# Fitting a helical minibinder to a DUF3575 protein

How does a small protein find one definite position on a greasy surface? Nonpolar side chains gain from being buried, but one oily patch is much like another. Polar groups are more selective, but must give up water to reach a partner. Our target, a DUF3575 domain-containing protein from Spirochaetales, poses this problem with strands rich in leucine and valine, bordered by helices and loops that carry some charge.

The target sequence: MKKAVLATVMMLALFSAGAKEGSSLSVCLDIRSFDALFLPTLQAESVVRLHLDEEFSLRIPLSLTSDLLYNEARLWETGLFLDYHPFGNGAYLSVSLLQIGIFSGADKPEGGILYLNEVAFGYTWRIGKALYLEPRLSVRDPSGVFEDEYELVSRTFPDRSKFRFSVLFGWEFLSIPNF

The starting binder sequence: MPEFAEAILQFFQEIQPEVVEKAREHGDGDDGEKRAEKLRGFFDFILAILRFFFSFHEERRARR

In silico complex, binder last:
Amino acid sequence: MKKAVLATVMMLALFSAGAKEGSSLSVCLDIRSFDALFLPTLQAESVVRLHLDEEFSLRIPLSLTSDLLYNEARLWETGLFLDYHPFGNGAYLSVSLLQIGIFSGADKPEGGILYLNEVAFGYTWRIGKALYLEPRLSVRDPSGVFEDEYELVSRTFPDRSKFRFSVLFGWEFLSIPNF
Amino acid sequence: MPEFAEAILQFFQEIQPEVVEKAREHGDGDDGEKRAEKLRGFFDFILAILRFFFSFHEERRARR
């Protein structure tokens, strides 16, 4: 019980820290979500991103994988990622602190919640006052701990690999100004 | 070190043994042990990444 209270307080403290002056919120869409027009697998993703300061951000992605040839199964993924910008520019490293997947649809694989993990490298390239493009390379299961989970995903969606290159289009819609 | 960095590290360090032990207890013999070792490995990986982020962050601040 005491550790559950500590976890709750820590999560509230993290979100409270994000509400400081200089922080901002954005939403992103992976423009590769349109790959379904040309490839047999849909891998759509959207992200809510909280920019804590110049070095750190949090991400909450929501993604959907559906194979147009296998119509019957869908994989939903969400989680919490921490981003670090080591050089004070757009370049960042990202790691999933918690990442889960849930299958839905007919003929879905057996199993409950899948625990997943990934890291990413990317660059947030501002193209306007509140807009940005963000090429990103993701590496799934970098530690190998979730090999069984990712093997199940690969059997269900053969076009998914260990690596994914994405380009996110982002809109920073809320900022807390510094005075 | 940023205050939220210490809180995140402390959270993961403090919950790791309880989560690992609870996973071991919910499994049947070998299955429980496999789950516990998987979760321990995940926590070790996450803590290593977080320590890298925050250590590099502190080193960069000190050089500025």

Every structure and every change in binding described here comes from computation, not experiment. The binder has two helices and begins with no reliably placed position on the target. All mutations are in the binder, and each mutant is made from the running best and compared with it.

## The faces of the two helices

What happens if we change alanine 7 to glutamate and glutamate 14 to arginine, neither of which has a known partner? The mutant scores below the starting design. Its position stays uncertain, so contacts cannot tell us why.

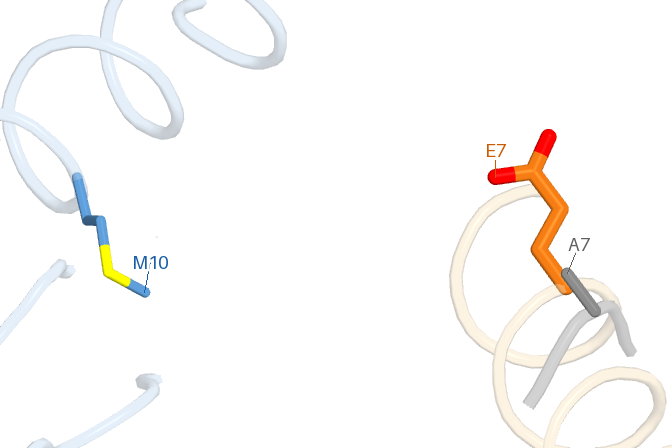
Alanine 7 to glutamate near target Met10, with the old side chain gray, the new one orange and target residues blue. Only one of the repeated predictions is pictured each time, with dashes for its possible hydrogen bonds; a bond that most other predictions lack is treated as absent in the text.

Suppose we rearrange the aromatic bulk, with phenylalanine 11 to tryptophan and phenylalanine 53 to serine? Again we have no trustworthy contacts to start from. This pair also scores below the start, and offers no dependable interface to interpret.

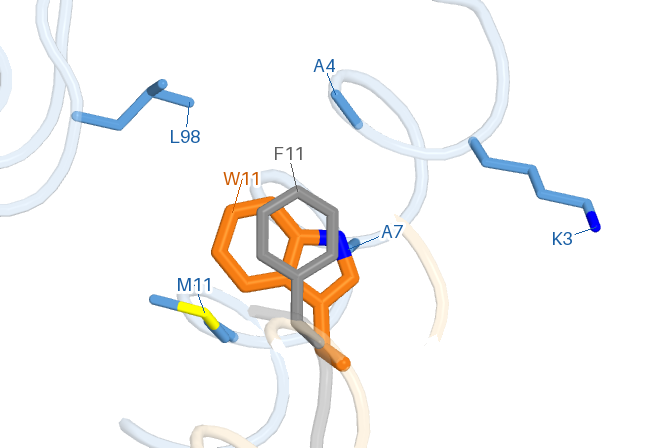
Phenylalanine 11 to tryptophan, with the old binder overlaid on the new pose, near target Ala4, Ala7, Met11 and Leu98.

What about trading two unplaced rings for more flexible nonpolar groups, phenylalanine 12 to leucine and phenylalanine 42 to methionine? The score comes in below the start. Placement remains unresolved, and we keep the original sequence.

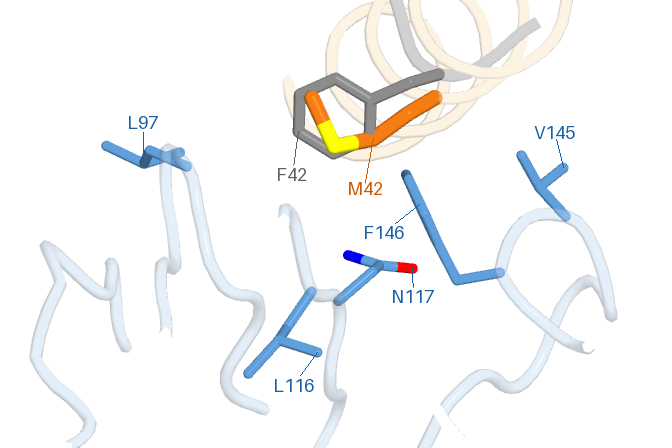
Phenylalanine 42 to methionine near target Leu97, Asn117, Val145 and Phe146.

And if we try lysine 22 to histidine with phenylalanine 42 to asparagine, both still without established partners? This mutant scores above the start and becomes the running best. A defined interface appears: His22 hydrogen-bonds to target Tyr115, while Asn42 hydrogen-bonds to target Asn117 and rests against target Phe146. Directional bonds plausibly help select one position, though we cannot divide the credit between the mutations.

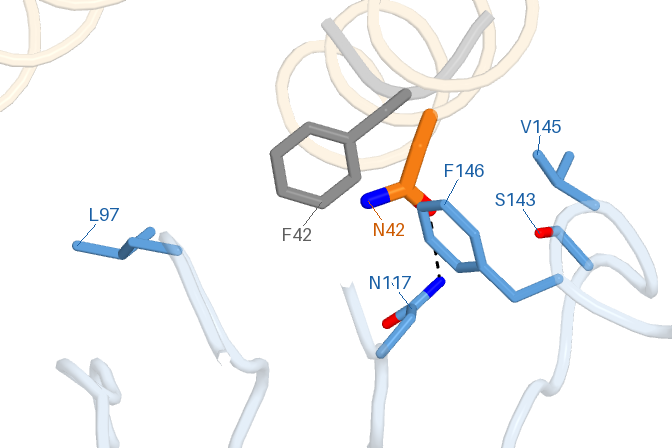
Phenylalanine 42 to asparagine among target Asn117, Ser143, Val145 and Phe146.

## The patch around target Tyr84 and Phe56

How does the second helix respond to phenylalanine 56 to aspartate and histidine 57 to tyrosine? The phenylalanine lies against target Tyr84 and Pro86. The histidine hydrogen-bonds to target Glu55, touches target Phe56 and Tyr84, and has a backbone hydrogen bond with the latter. Together the mutations score above the running best, and both are carried forward. Asp56 hydrogen-bonds to target Tyr84, while Tyr57 lies against target Glu55, Phe56 and Tyr84 and keeps the backbone bond. A tyrosine offers both a hydroxyl and a ring, and this pairing may make good use of each.

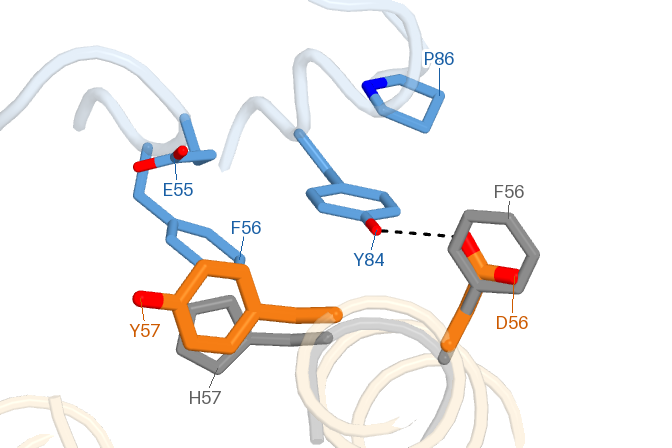
Histidine 57 to tyrosine and phenylalanine 56 to aspartate, with target Glu55, Phe56, Tyr84 and Pro86.

What follows from proline 2 to tyrosine, phenylalanine 4 to tyrosine and proline 17 to alanine? Neither proline has a lasting partner, and Phe4 touches target Leu52 and Phe56. The trio scores above the running best and replaces it. Tyr2 hydrogen-bonds to target Asp53 and lies against target Phe56, and Tyr4 hydrogen-bonds to the backbone of target Ala17. The binder's Ala17 makes no regular contact, but removing a proline may steady the first helix. Any of these could contribute.

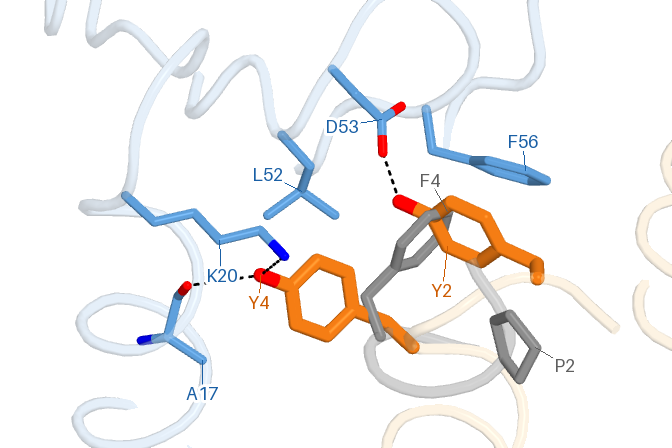
Phenylalanine 4 to tyrosine and proline 2 to tyrosine, with target Ala17, Leu52, Asp53 and Phe56.

## The target's first helix and central strands

Where do isoleucine 15 to serine, glutamine 16 to valine and glutamate 18 to tyrosine take us? Ile15 just grazes target Ala7, Gln16 hydrogen-bonds to the backbone of target Leu97, and Glu18 forms a salt bridge with target Lys3. The mutant scores about level with the running best, which stands. Ser15 brushes target Leu98, Val16 loses touch, and Tyr18 settles against target Lys3 and Ala4. The new packing may offset the lost polar bonds.

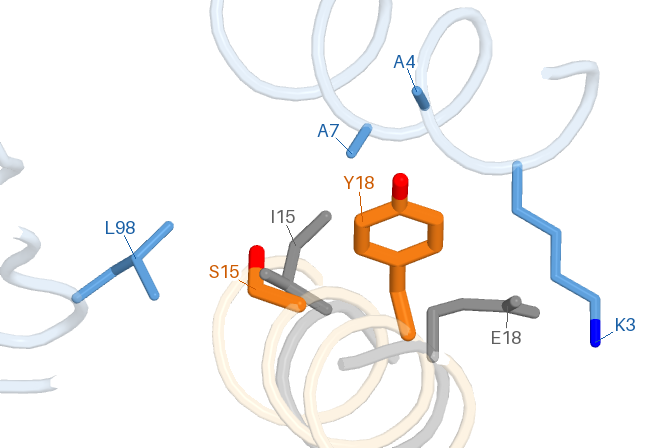
Glutamate 18 to tyrosine and isoleucine 15 to serine, near target Lys3, Ala4, Ala7 and Leu98.

Does size matter when we change lysine 38 to arginine and phenylalanine 53 to tryptophan? Lys38 touches target Val145 and pairs with target Asp148 and Glu149, while the phenylalanine covers target Phe56, Tyr84, Leu93 and Val95. The score is essentially unchanged, and neither mutation is kept. Arg38 pairs with target Glu147 instead, and Trp53 extends to target Leu82 and Ser94. But the binder's Leu39 and Asn42 lose packing, so gains and losses may cancel.

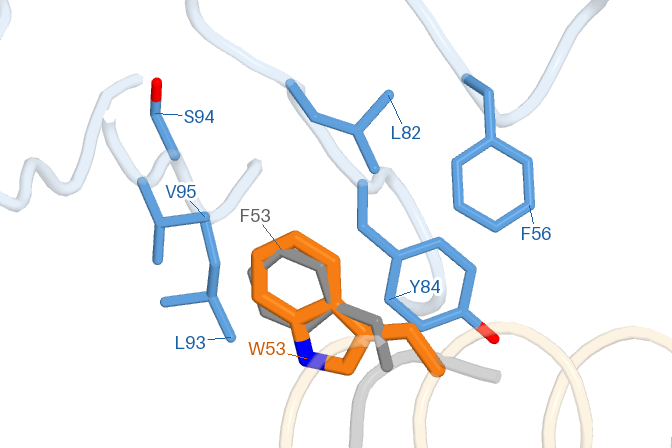
Phenylalanine 53 to tryptophan over target Phe56, Leu82, Tyr84, Leu93, Ser94 and Val95.

What if one tyrosine leaves and another arrives, through tyrosine 2 to isoleucine and leucine 50 to tyrosine? Tyr2 holds target Asp53 and Phe56, and Leu50 sits on target Leu97. This mutant scores far below the running best. Ile2 finds no lasting partner, and Tyr50 meets target Leu82 while the binder's Ile8 and Phe11 lose contact with target Leu82 and Leu80, respectively. The larger ring may crowd the center, though the lost grip at position 2 could matter as much.

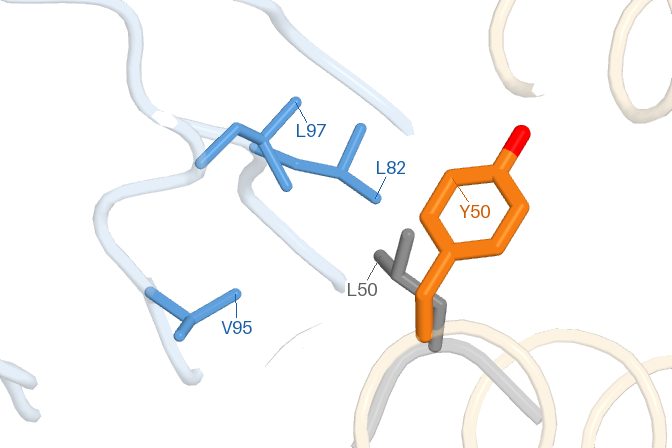
Leucine 50 to tyrosine near target Leu82, Val95 and Leu97.

How do tyrosine 2 to lysine, glutamate 3 to glutamine and glutamate 18 to aspartate fare? Tyr2 engages target Asp53 and Phe56 as before, and the glutamates form salt bridges with target Lys20 and Lys3, respectively. The combination scores below the running best. Lys2 pairs with target Asp53 and Glu55 and still touches target Phe56, but Gln3 has only a hydrogen bond to target Lys20, and Asp18 loses its salt bridge. Water competes for exposed charges, so the new ion pairs may not repay what is given up.

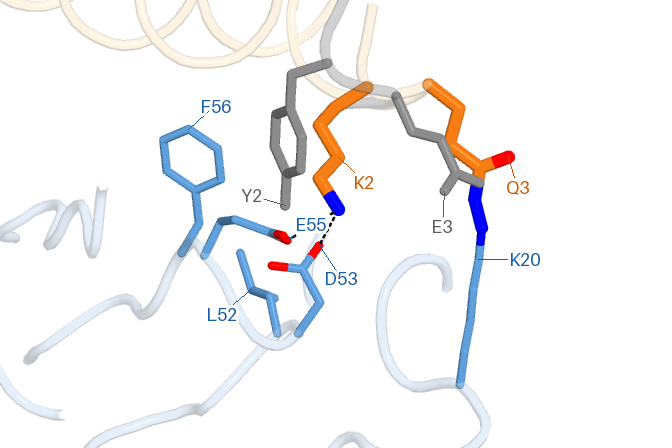
Tyrosine 2 to lysine and glutamate 3 to glutamine, with target Lys20, Asp53, Glu55 and Phe56.

What should we expect from glutamate 3 to lysine, isoleucine 46 to asparagine and phenylalanine 53 to methionine? Glu3 pairs with target Lys20, Ile46 rests on target Val95 and Leu97, and the phenylalanine spans target Phe56, Tyr84, Leu93 and Val95. The mutant scores above the running best, and we keep all three mutations. Asn46 still touches target Val95 and hydrogen-bonds to target Ser96, including its backbone, and Asn117. Met53 gives up target Phe56 but reaches target Leu82 and Ser94, while Lys3 only skims target Asp53. A well-partnered amide and a pliable side chain are plausible contributors, though neither is tested alone.

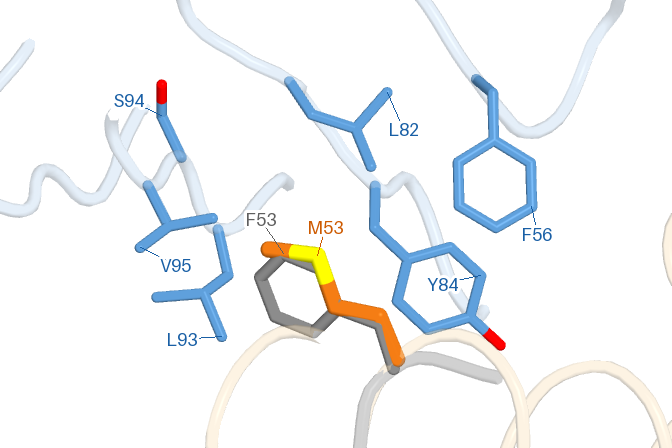
Phenylalanine 53 to methionine among target Phe56, Leu82, Tyr84, Leu93, Ser94 and Val95.

## The loops beside the second helix

What do larger rings do, with phenylalanine 45 to tryptophan and aspartate 56 to tyrosine? Phe45 lies against target Pro142 and Ser143, and Asp56 hydrogen-bonds to target Tyr84. This pair scores below the running best. Trp45 finds no new partners, and Tyr56 touches target Tyr84 and Pro86 without the hydrogen bond, much as the original phenylalanine did. That suggests the bond is worth more than a ring here, although the binder's Lys38 also loses its salt bridge.

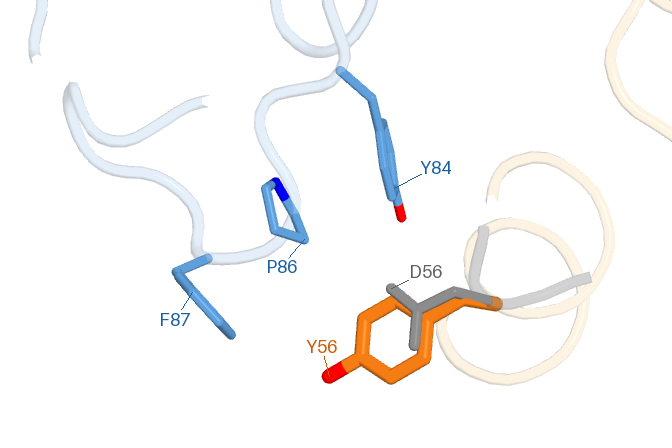
Aspartate 56 to tyrosine beside target Tyr84, Pro86 and Phe87.

Now, what of lysine 38 to glutamate and phenylalanine 52 to alanine? The lysine touches target Val145 and pairs with target Asp148, and the phenylalanine rests on target Leu93. The mutant scores above the running best and takes its place. Glu38 hardly reaches target Val145, and Ala52 has no steady partner. The binder's Arg35 gains a hydrogen bond to the backbone of target Val145, but the contacts do not really explain this result.

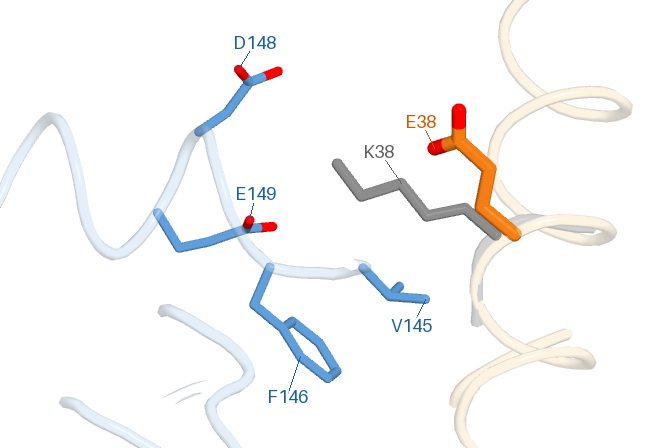
Lysine 38 to glutamate near target Val145, Phe146, Asp148 and Glu149.

## The aromatic end and the first helix

What comes of tyrosine 4 to leucine and tyrosine 57 to valine? Tyr4 now touches target Leu14 and Leu52, while Tyr57 covers target Glu55, Phe56 and Tyr84, with a backbone bond to the last. The score falls far below the running best. The binder shifts: Leu4 meets target Leu52 and Phe56, Val57 keeps its neighbors but loses the backbone bond, and the unmutated Tyr2 lets go of target Asp53 and Phe56. One or both of the replaced rings probably help hold this end in place.

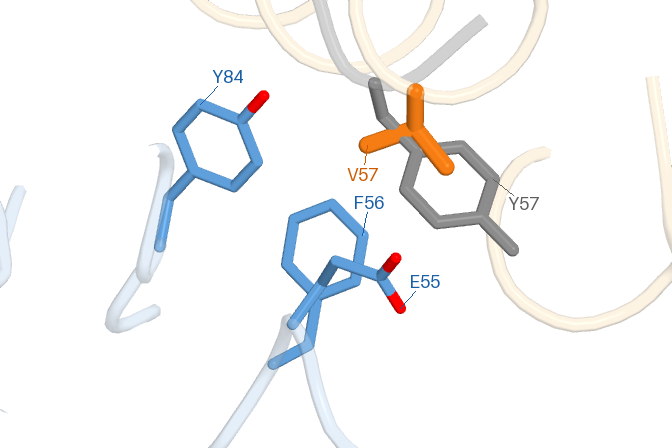
Tyrosine 57 to valine against target Glu55, Phe56 and Tyr84.

How does the first helix take phenylalanine 12 to histidine, glutamate 14 to leucine and glutamate 18 to methionine? Phe12 rests on target Leu97, Glu14 on target Lys3 and Ala7, and Glu18 touches target Ala4 and hydrogen-bonds to the backbone of target Met1. The mutant scores about the same as the running best and is set aside. His12 gains a hydrogen bond to the backbone of target Leu97 as the binder's Gln16 loses one. Leu14 adds target Leu6, and Met18 lies against target Lys3 and Ala4. These look like roughly even trades.

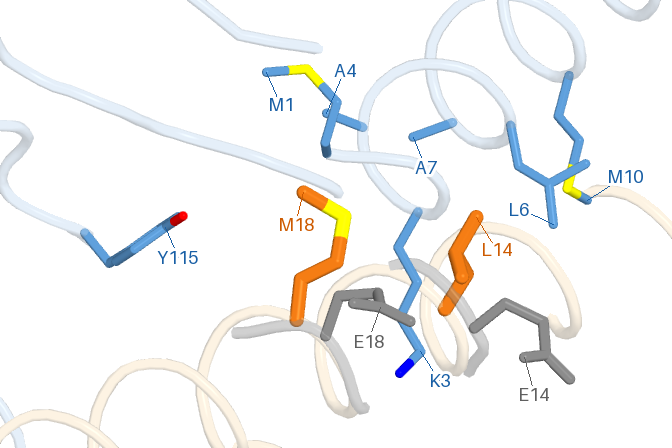
Glutamate 14 to leucine and glutamate 18 to methionine, along target Met1, Lys3, Ala4, Leu6 and Ala7.

And isoleucine 8 to alanine with glutamate 18 to isoleucine? Ile8 sits against target Leu82 and Leu97, and Glu18 engages target Met1 and Ala4. This mutant scores far below the running best. Neither new residue keeps a lasting contact, and the binder's Tyr4 and Phe11 lose some packing on the target's first helix. Since position 18 takes tyrosine or methionine in mutants with little net change, a gap left at position 8 is the likelier cause, though it is not isolated.

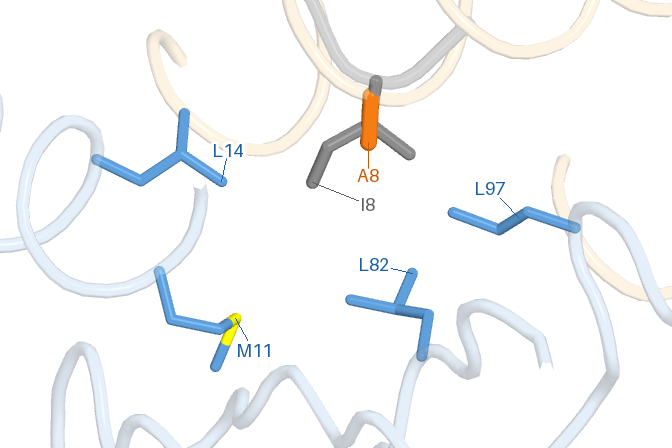
Isoleucine 8 to alanine near target Met11, Leu14, Leu82 and Leu97.

## The whole interface

The overall best is the mutant that introduces lysine 38 to glutamate and phenylalanine 52 to alanine. It also carries Tyr2, Lys3, Tyr4, Ala17, His22, Asn42, Asn46, Met53, Asp56 and Tyr57. It scores far above the start, with a confidently predicted interface.

Its sequence: MYKYAEAILQFFQEIQAEVVEHAREHGDGDDGEKRAEELRGNFDFNLAILRAMFSDYEERRARR

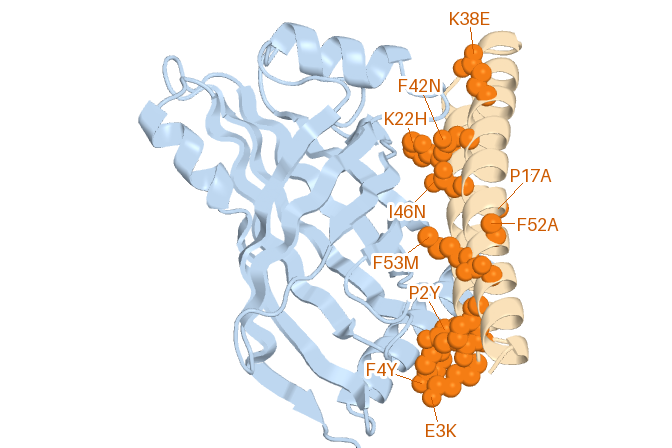
The whole final complex, with the target pale blue, the binder pale orange and side chains that differ from the start as orange spheres.

So what does this target want? With mutations made in groups, each lesson is an inference, but the predictions favor a close-fitting nonpolar center. The binder's Ile8, Phe11, Leu50 and Met53 cover target Leu80, Leu82, Leu93, Val95 and Leu97. Beside them, small amides at binder positions 42 and 46 meet target Ser96, Asn117 and Ser143. At one end, the predictions favor tyrosines at binder positions 2, 4 and 57, around target Leu52, Asp53 and Phe56, and an aspartate at 56 to hydrogen-bond with target Tyr84.

They argue against shrinking the binder's Ile8, crowding position 50, stripping away those tyrosines or putting a ring back at 56. Binder positions 12 and 14 to 16 appear more tolerant, and extra bulk or salt bridges alone do not reliably improve predicted binding.